Scientist: The target is the prepilin-type processing-associated H-X9-DG protein from Nitrobacteraceae: MSALMTKPVAAPTAIAVSEHLDRLELTMEGQRLELSAGRLRAACKCAHCLRARIDGVFPAQFDGIAITTVAPIGGYAVNIGFSDGHVRGIYPWAYLLQLSAA

The starting antibody Fv, numbered sequentially along each chain, is: VH: QVQLVESGGGVVRPGRSLRLSCAASGFTSDDYVDNWVRQAPGKGLEWVAYIIPGFDITYYRDSVKGRFTISRDDSKNTLYLQMNSLRTEDTAVYYCARQEFDFDGKRPYNNGMDVWGLGTTVTVSS VL: DIVMTQSPLSLSVTPGEPASISCRSSQSLGNQFISAYLDWYLQKPGHSPQLLIYLGSKRASGVPDRFSGSGSGTEYTLKISRVEAEDVGVYYCMQNFEPLPTFGQGTKLEIK

A model of the two together, with the target as the first chain:
Amino acid sequence: MSALMTKPVAAPTAIAVSEHLDRLELTMEGQRLELSAGRLRAACKCAHCLRARIDGVFPAQFDGIAITTVAPIGGYAVNIGFSDGHVRGIYPWAYLLQLSAA
Amino acid sequence: QVQLVESGGGVVRPGRSLRLSCAASGFTSDDYVDNWVRQAPGKGLEWVAYIIPGFDITYYRDSVKGRFTISRDDSKNTLYLQMNSLRTEDTAVYYCARQEFDFDGKRPYNNGMDVWGLGTTVTVSS
Amino acid sequence: DIVMTQSPLSLSVTPGEPASISCRSSQSLGNQFISAYLDWYLQKPGHSPQLLIYLGSKRASGVPDRFSGSGSGTEYTLKISRVEAEDVGVYYCMQNFEPLPTFGQGTKLEIK
Repeated sequence: MSALMTKPVAAPTAIAVSEHLDRLELTMEGQRLELSAGRLRAACKCAHCLRARIDGVFPAQFDGIAITTVAPIGGYAVNIGFSDGHVRGIYPWAYLLQLSAA
Repeated sequence: QVQLVESGGGVVRPGRSLRLSCAASGFTSDDYVDNWVRQAPGKGLEWVAYIIPGFDITYYRDSVKGRFTISRDDSKNTLYLQMNSLRTEDTAVYYCARQEFDFDGKRPYNNGMDVWGLGTTVTVSS
Repeated sequence: DIVMTQSPLSLSVTPGEPASISCRSSQSLGNQFISAYLDWYLQKPGHSPQLLIYLGSKRASGVPDRFSGSGSGTEYTLKISRVEAEDVGVYYCMQNFEPLPTFGQGTKLEIK
């Protein structure tokens, strides 16, 4: 079986940060999805977070995390910044769907 | 500044394979997205594939899906395009193009393919 | 695939005069988050493409302010307020909304 291709995931038709800044709200593939800021922060795969995991210093949890910025990255991902000063988060649309299903 | 240099182009017969390389040098961000874009002789630009490092996410134009594989070797800072079962319509100049992310605010951030190589030519003819 | 249609395919402009290039998409390129998932690229003769405009209207670093992008929905425009000799080349719009990126066919700009 070939796994060469992941089905392309279109940009959300809606994306917003919740009123209290603690959730990312999306409409993707016709479905409404919510992902908590804490879950998003814990799921960051930027080069710095990957290094922290390798070094054994990545935090077990992120208490009181808020989303501070959301900006597009091309047409395939979103950059998310957090209240702990971490602004390197890259979240492809396919990854956001994956996170929401777990 | 980052510079991208493609290599591995050549003249081959239909059905054969080639592997293109795109070496990155100079100052580079730790986070970026890499693309292959091609241009047939006298024609316009056609996006071929991109890869999002760290996620193992790859996307392909339908006409190359199943024949081409985009990949990266991070230890060599090199992007690859493995092209199998080449067809005459694959004849083109192949560019690698990169979107670098600089979320620290040290450099202006663009939301598009703002770094391009010079291209490498692939000719598929009988 | 989203079809991107540019017009005109070719134009000749007197130096110092404005130029306008249109790009039409087969479906909307925007959502409530981003008004336009659309880039403009310039390929000068003998050179690789270079990014001019992203997200419909934002200028890339180093791009002169005589270049501007506008539009929403299915209609987009690149304007050059005063064309200079260095602006010669082929201009491409590109959508990055759904499903896979696609370019317009290009608009060749020449100096009269």

Colleague: Every structure and every effect on binding here comes from computation, with no measurement behind it.

Scientist: What does heavy-chain Q99E, in CDR-H3, do?

Colleague: It is predicted to be tolerated, with no gain, so the starting design stays the incumbent, our best so far. Glutamine hydrogen-bonds to target Tyr76, and the similarly sized glutamate does the same while adding a negative charge. Elsewhere, light-chain Tyr37 loses contact with target Gly75.

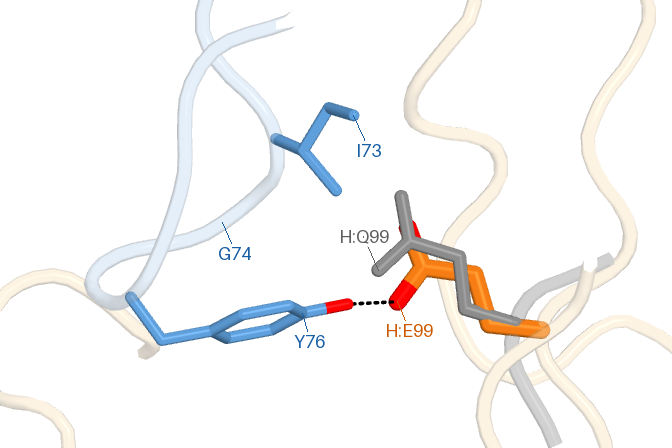
Heavy-chain Q99E is shown with the old side chain in gray, the new one in orange, and target Ile73, Gly74 and Tyr76 in blue. In every panel, a dashed line is a polar contact in that particular model; a bond that most other predictions lack is treated as absent in the text.

Scientist: And heavy-chain P108V, further along that loop?

Colleague: It is predicted to boost binding and becomes the incumbent. Proline has no lasting contact with the target, whereas valine rests against target Arg88 and Ile90 and hydrogen-bonds through its backbone to Asn79. Replacing proline frees a backbone NH and relaxes the loop's geometry, which may allow this fit. The pose also shifts: among other changes, heavy-chain Phe101 reaches target Tyr76, while heavy-chain Gln99 loses its hydrogen bond to that residue.

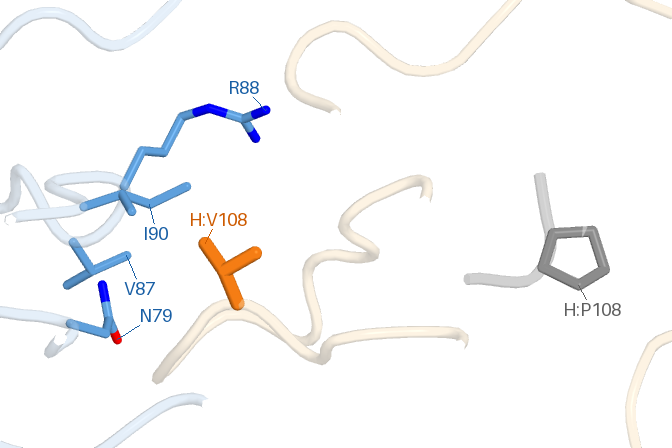
Heavy-chain P108V is shown near target Asn79, Val87, Arg88 and Ile90, with the old binder laid onto the new pose.

Scientist: How does heavy-chain D31P fare in CDR-H1?

Colleague: It comes out behind in the prediction and is dropped. Aspartate touches target Cys46 and Ile90 and hydrogen-bonds to the backbone of Ala47. Proline keeps only the Ile90 contact. With no polar side chain and a constrained backbone, it probably suits this edge of the site poorly.

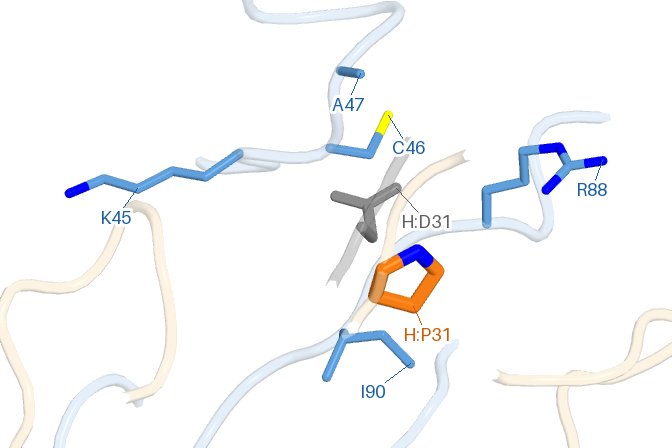
Heavy-chain D31P appears beside target Lys45, Cys46, Ala47, Arg88 and Ile90.

Scientist: What about heavy-chain V108E together with light-chain P99S, in CDR-L3?

Colleague: That mutant is a predicted loss, so neither mutation is kept. The pose shifts, and glutamate gives up valine's hold on target Asn79, Arg88 and Ile90, forming no steady salt bridge with the arginine. The serine still meets target Pro8 and adds a hydrogen bond to the backbone of Val9. Losing the valine contacts is a plausible cause, but the two effects cannot be separated.

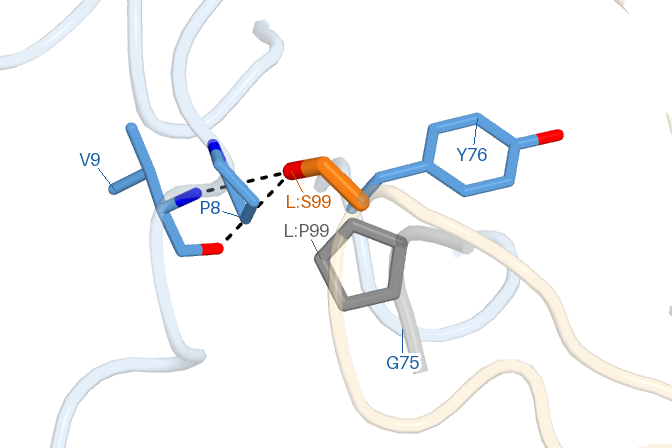
Light-chain P99S is drawn with target Pro8, Val9, Gly75 and Tyr76.

Scientist: What happens with light-chain Y37F, in CDR-L1?

Colleague: It is level by the score, and tyrosine stays. Tyrosine lies against target Gly74, while phenylalanine extends that contact to Pro72 and Ile73. The hydroxyl appears dispensable, and the broader nonpolar contact brings no evident reward.

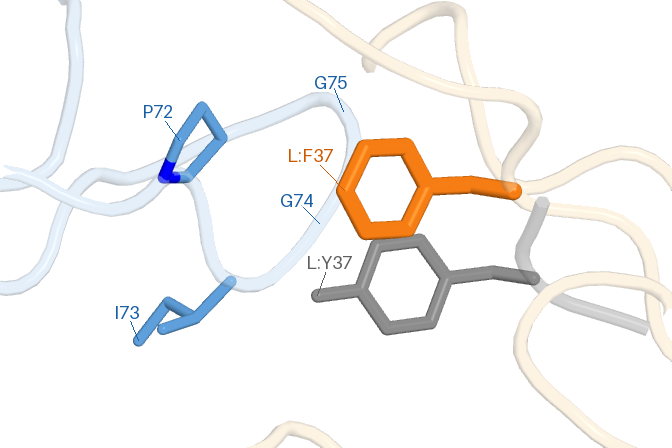
Light-chain Y37F is shown alongside target Pro72, Ile73, Gly74 and Gly75.

Scientist: And heavy-chain Q99E again, now with heavy-chain Val108 present?

Colleague: This time it is predicted to be advantageous, and it joins the incumbent. In the shifted pose, glutamine only grazes target Tyr76, and glutamate restores the hydrogen bond. A carboxylate is a good acceptor for a tyrosine hydroxyl. In the starting design glutamine already makes that bond, which likely explains why the same mutation is neutral there.

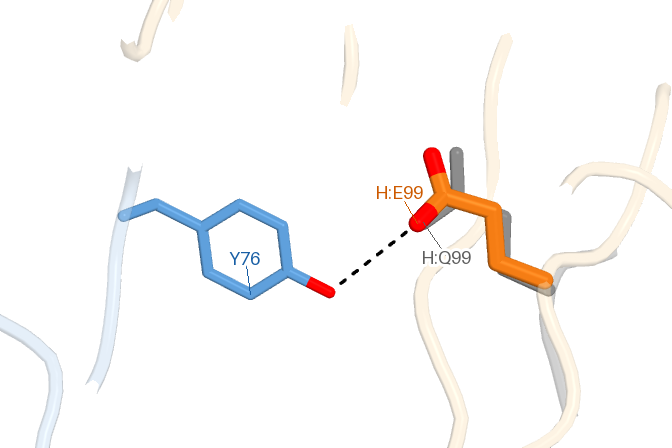
Heavy-chain Q99E is pictured next to target Tyr76.

Scientist: What does heavy-chain V108S do to that design?

Colleague: It is predicted to diminish binding, so valine remains. Serine preserves the backbone hydrogen bond to target Asn79 but loses the packing against Ile73, Asn79, Arg88 and Ile90. This suggests that the backbone bond is only part of valine's contribution, and that its branched, nonpolar side chain matters too.

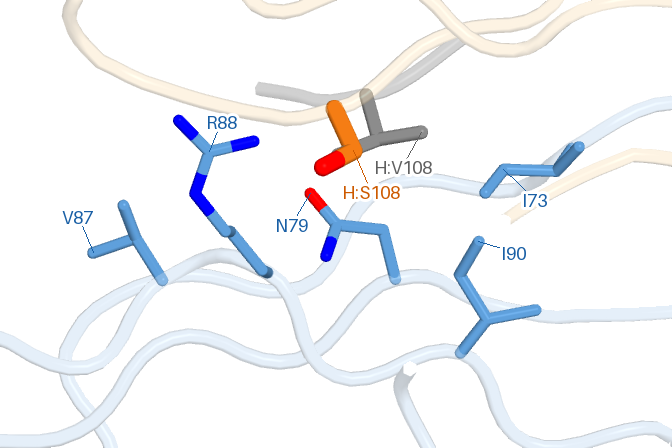
Heavy-chain V108S appears among target Ile73, Asn79, Val87, Arg88 and Ile90.

Scientist: How about heavy-chain V33L in CDR-H1 with heavy-chain Y59F in CDR-H2?

Colleague: The pair is inferior by the score and is set aside. Leucine meets target Tyr76 as valine does, and phenylalanine keeps tyrosine's contact with target Pro8. Heavy-chain Tyr50, however, loses its contact with target Tyr76, even as the light chain gains some packing. The larger leucine might disturb the fit around Tyr76, though the loss cannot be assigned to either mutation.

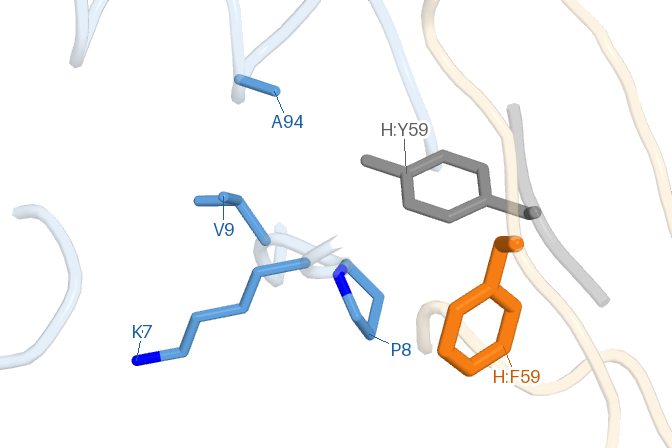
Heavy-chain Y59F is drawn beside target Lys7, Pro8, Val9 and Ala94.

Scientist: And heavy-chain Y59V alone?

Colleague: It is predicted to be tolerated, leaving the incumbent unchanged. Valine still reaches target Pro8, so that contact does not seem to need an aromatic ring. Elsewhere, heavy-chain Arg107 and Asn110 gain hydrogen bonds to the target backbone at Pro72 and Gly74, respectively, with no net benefit.

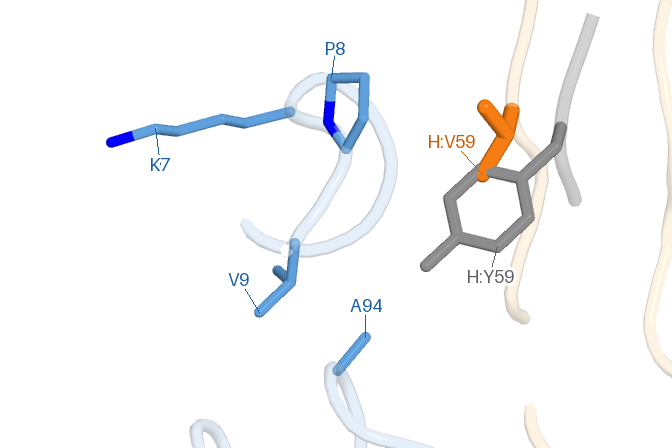
Heavy-chain Y59V is shown with target Lys7, Pro8, Val9 and Ala94.

Scientist: What comes of light-chain F33L, in CDR-L1?

Colleague: Predicted binding is about the same, and phenylalanine is retained. Both side chains sit against target Ile15 and Pro72, a nonpolar patch that an aliphatic residue can apparently cover too. Light-chain Ile34 and Tyr37 also pick up contact with target Pro72.

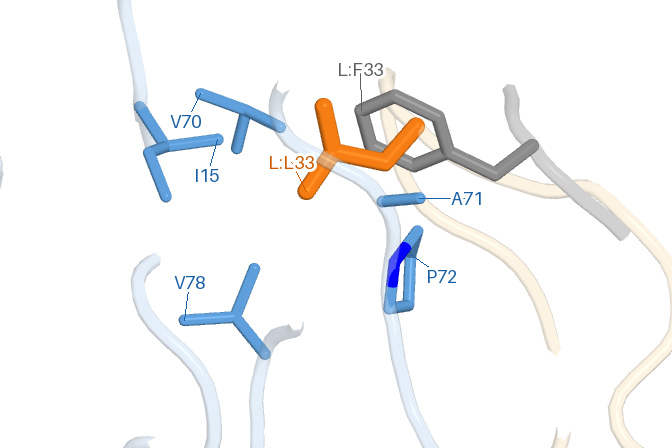
Light-chain F33L appears near target Ile15, Val70, Ala71, Pro72 and Val78.

Scientist: Back in CDR-H1, what about heavy-chain D31Y?

Colleague: It comes out even in the prediction and is not carried forward. Tyrosine keeps the contact with target Ile90, leans on Cys46, and hydrogen-bonds to the backbone of Cys46 instead of Ala47. Neighbouring heavy-chain Asp30 gains a salt bridge to target Arg88. Unlike proline, tyrosine maintains a bond to this stretch of target backbone, which may be why it is tolerated.

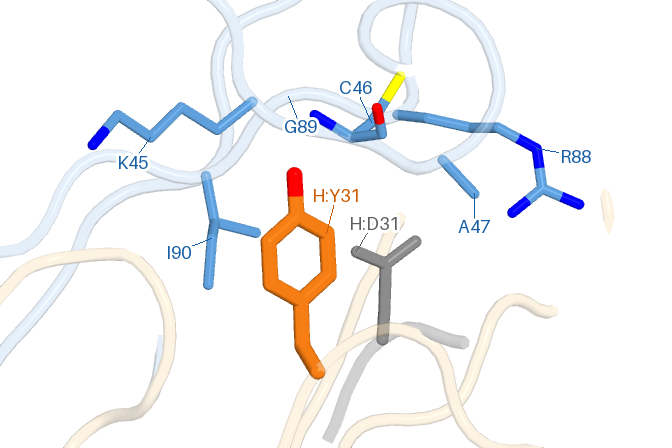
Heavy-chain D31Y is pictured with target Lys45, Cys46, Ala47, Arg88, Gly89 and Ile90.

Scientist: How does light-chain P99L compare?

Colleague: It is predicted to be neutral, so proline stays. Proline touches target Pro8, Ala10 and Gly75; leucine keeps Pro8 and Ala10 and exchanges Gly75 for Val9 and Tyr76. Meanwhile, light-chain Leu100 lets go of target Pro8, and light-chain Phe33 of target Ile15. The gains and losses may simply cancel.

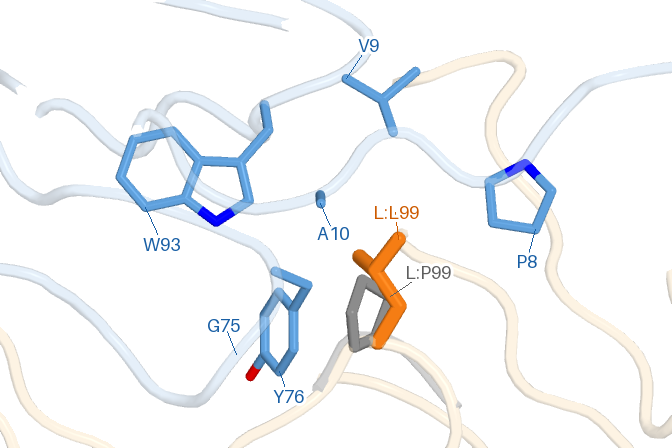
Light-chain P99L is drawn among target Pro8, Val9, Ala10, Gly75, Tyr76 and Trp93.

Scientist: And a larger ring, with light-chain F33W?

Colleague: There is no real predicted change, and the incumbent stands. Tryptophan contacts target Ile15 and Pro72 just as phenylalanine does. Taken with the leucine mutant, this suggests that the patch accepts hydrophobic side chains of quite different sizes.

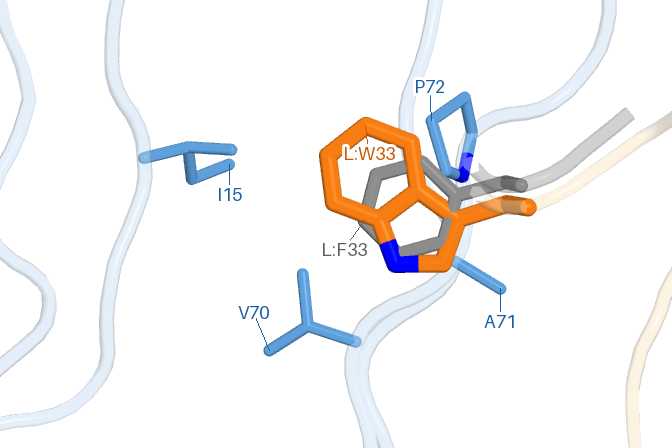
Light-chain F33W is shown beside target Ile15, Val70, Ala71 and Pro72.

Scientist: What about heavy-chain N110D in CDR-H3 plus light-chain E98R in CDR-L3?

Colleague: Together they are predicted to be damaging, and both are discarded. Asparagine touches target Ile73, while aspartate also reaches Gly74 and Tyr76, hydrogen-bonding to the latter. The light-chain residue merely brushes the target, at Gly75 before and Ala10 after, and light-chain Asn96 loses its backbone bond to target Gly75. Another carboxylate at Tyr76, which heavy-chain Glu99 already engages, could be unfavorable, but neither charge change is isolated.

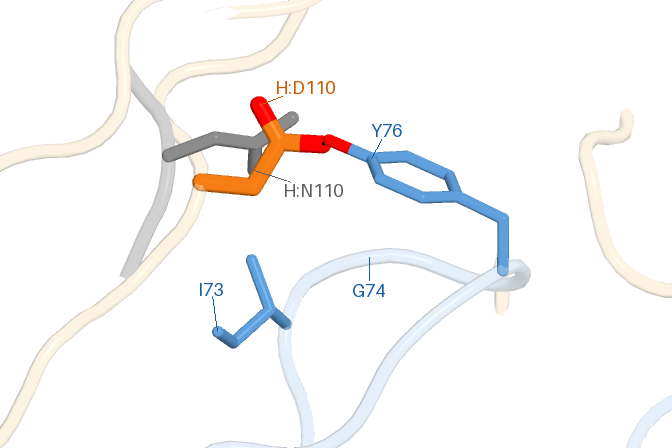
Heavy-chain N110D appears with target Ile73, Gly74 and Tyr76.

Scientist: How do heavy-chain D30V, in CDR-H1, and heavy-chain V108F do together?

Colleague: They come out behind in the prediction, and neither is adopted. Either residue at position 30 only skims target Ala47. Phenylalanine at 108 keeps the backbone bond to target Asn79 and most of valine's packing, but loses Ile73. Heavy-chain Asp31 also loses its bond to the backbone of target Ala47. A poorly fitting ring or a disturbed CDR-H1 could be responsible.

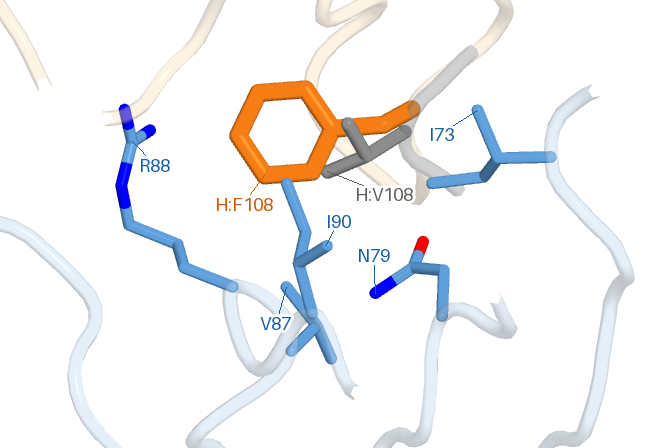
Heavy-chain V108F is pictured near target Ile73, Asn79, Val87, Arg88 and Ile90.

Scientist: And heavy-chain D31E with light-chain Y37S?

Colleague: That mutant is a predicted gain, and both mutations enter the incumbent. Glutamate keeps aspartate's bond to the backbone of target Ala47 and its contact with Ile90. Serine trades tyrosine's packing against target Gly74 for a faint touch of Gly74 and Gly75. These local contacts do not explain the gain, and neither mutation can take the credit alone. Adjustments elsewhere may contribute: heavy-chain Tyr59 reaches target Thr6 and Lys7, and heavy-chain Arg107 bonds to the backbone of target Pro72, although other contacts disappear.

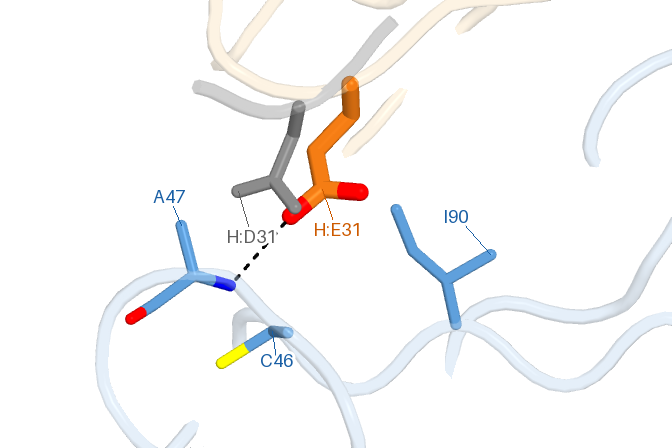
Heavy-chain D31E is drawn next to target Cys46, Ala47 and Ile90.

Scientist: What does heavy-chain N110L do?

Colleague: It is predicted to diminish binding, so asparagine is kept. In this incumbent, asparagine touches target Ile73 and hydrogen-bonds to the backbone of Gly74. Leucine contacts target Ile73 and Tyr76, but its side chain cannot form that bond, and heavy-chain Phe101 loses contact with Tyr76. Both aspartate and leucine reach Tyr76 in losing mutants, so a neutral amide that stays clear of it may fit better.

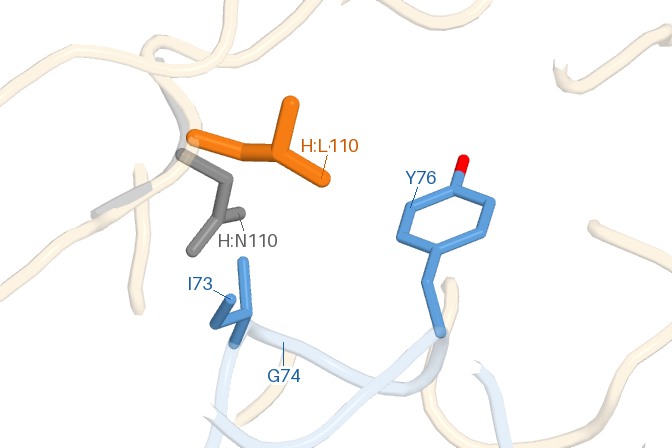
Heavy-chain N110L is shown alongside target Ile73, Gly74 and Tyr76.

Scientist: How does heavy-chain F55I fare in CDR-H2?

Colleague: It is inferior by the score, and phenylalanine remains. Isoleucine meets the same target residues, Lys45, Pro92 and Tyr95, so the partners alone do not explain the result. A flat ring may cover proline and tyrosine more snugly. Among the changes further away, light-chain Asn96 loses a hydrogen bond to target Tyr76, which could also matter.

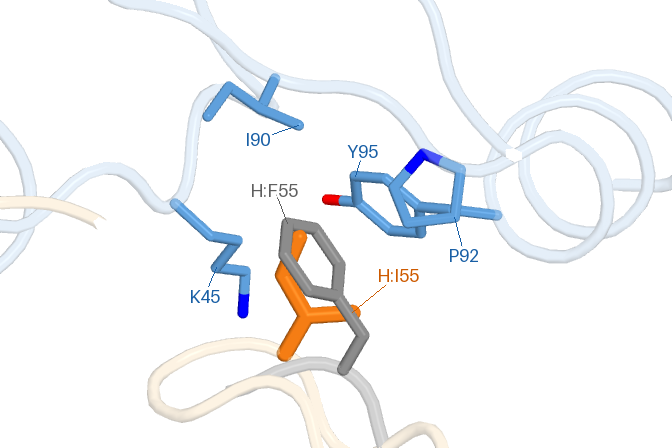
Heavy-chain F55I appears beside target Lys45, Ile90, Pro92 and Tyr95.

Scientist: Which design is best overall?

Colleague: The one carrying heavy-chain D31E, Q99E and P108V with light-chain Y37S. It comes out far ahead of the start in the prediction, with a confidently modelled interface: VH: QVQLVESGGGVVRPGRSLRLSCAASGFTSDEYVDNWVRQAPGKGLEWVAYIIPGFDITYYRDSVKGRFTISRDDSKNTLYLQMNSLRTEDTAVYYCAREEFDFDGKRVYNNGMDVWGLGTTVTVSS VL: DIVMTQSPLSLSVTPGEPASISCRSSQSLGNQFISASLDWYLQKPGHSPQLLIYLGSKRASGVPDRFSGSGSGTEYTLKISRVEAEDVGVYYCMQNFEPLPTFGQGTKLEIK

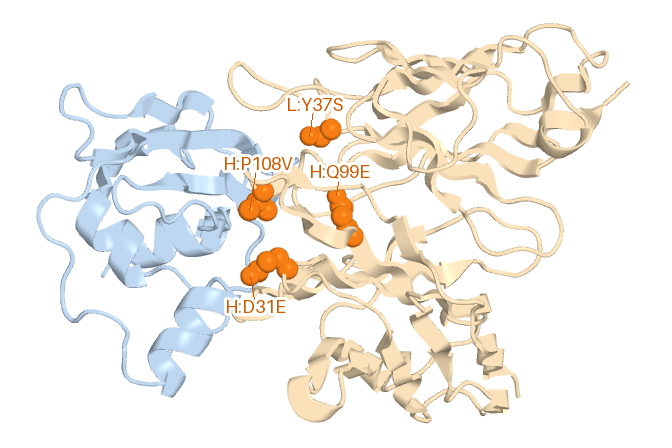
The whole final complex is shown with the target in pale blue, the binder in pale orange, and the side chains that differ from the start as orange spheres.

Scientist: So what does this target want from a binder?

Colleague: The clearest preferences lie in CDR-H3. The predictions favor a compact hydrophobic residue, valine, at heavy-chain 108, lying against target Ile73, Arg88 and Ile90 with its backbone bonded to Asn79. With that in place, they favor glutamate at heavy-chain 99 to engage target Tyr76, and asparagine at heavy-chain 110 by target Gly74.

Outside that loop, they favor phenylalanine at heavy-chain 55 against target Pro92 and Tyr95, and a residue at heavy-chain 31 that can hydrogen-bond to the target backbone at Cys46 or Ala47. Glutamate there does best, in combination with serine at light-chain 37. Light-chain 33 and 99 and heavy-chain 59 each accept other nonpolar side chains without a gain.

On the heavy chain, the predictions argue against proline at 31 or 108, serine at 108, leucine at 110 and isoleucine at 55. Glutamate or phenylalanine at 108, aspartate at 110 and leucine at 33 are also suspect, though seen only in double mutants. Extra contact alone is no reliable guide, and the predictions favor side chains whose shape and hydrogen bonding suit the current pose.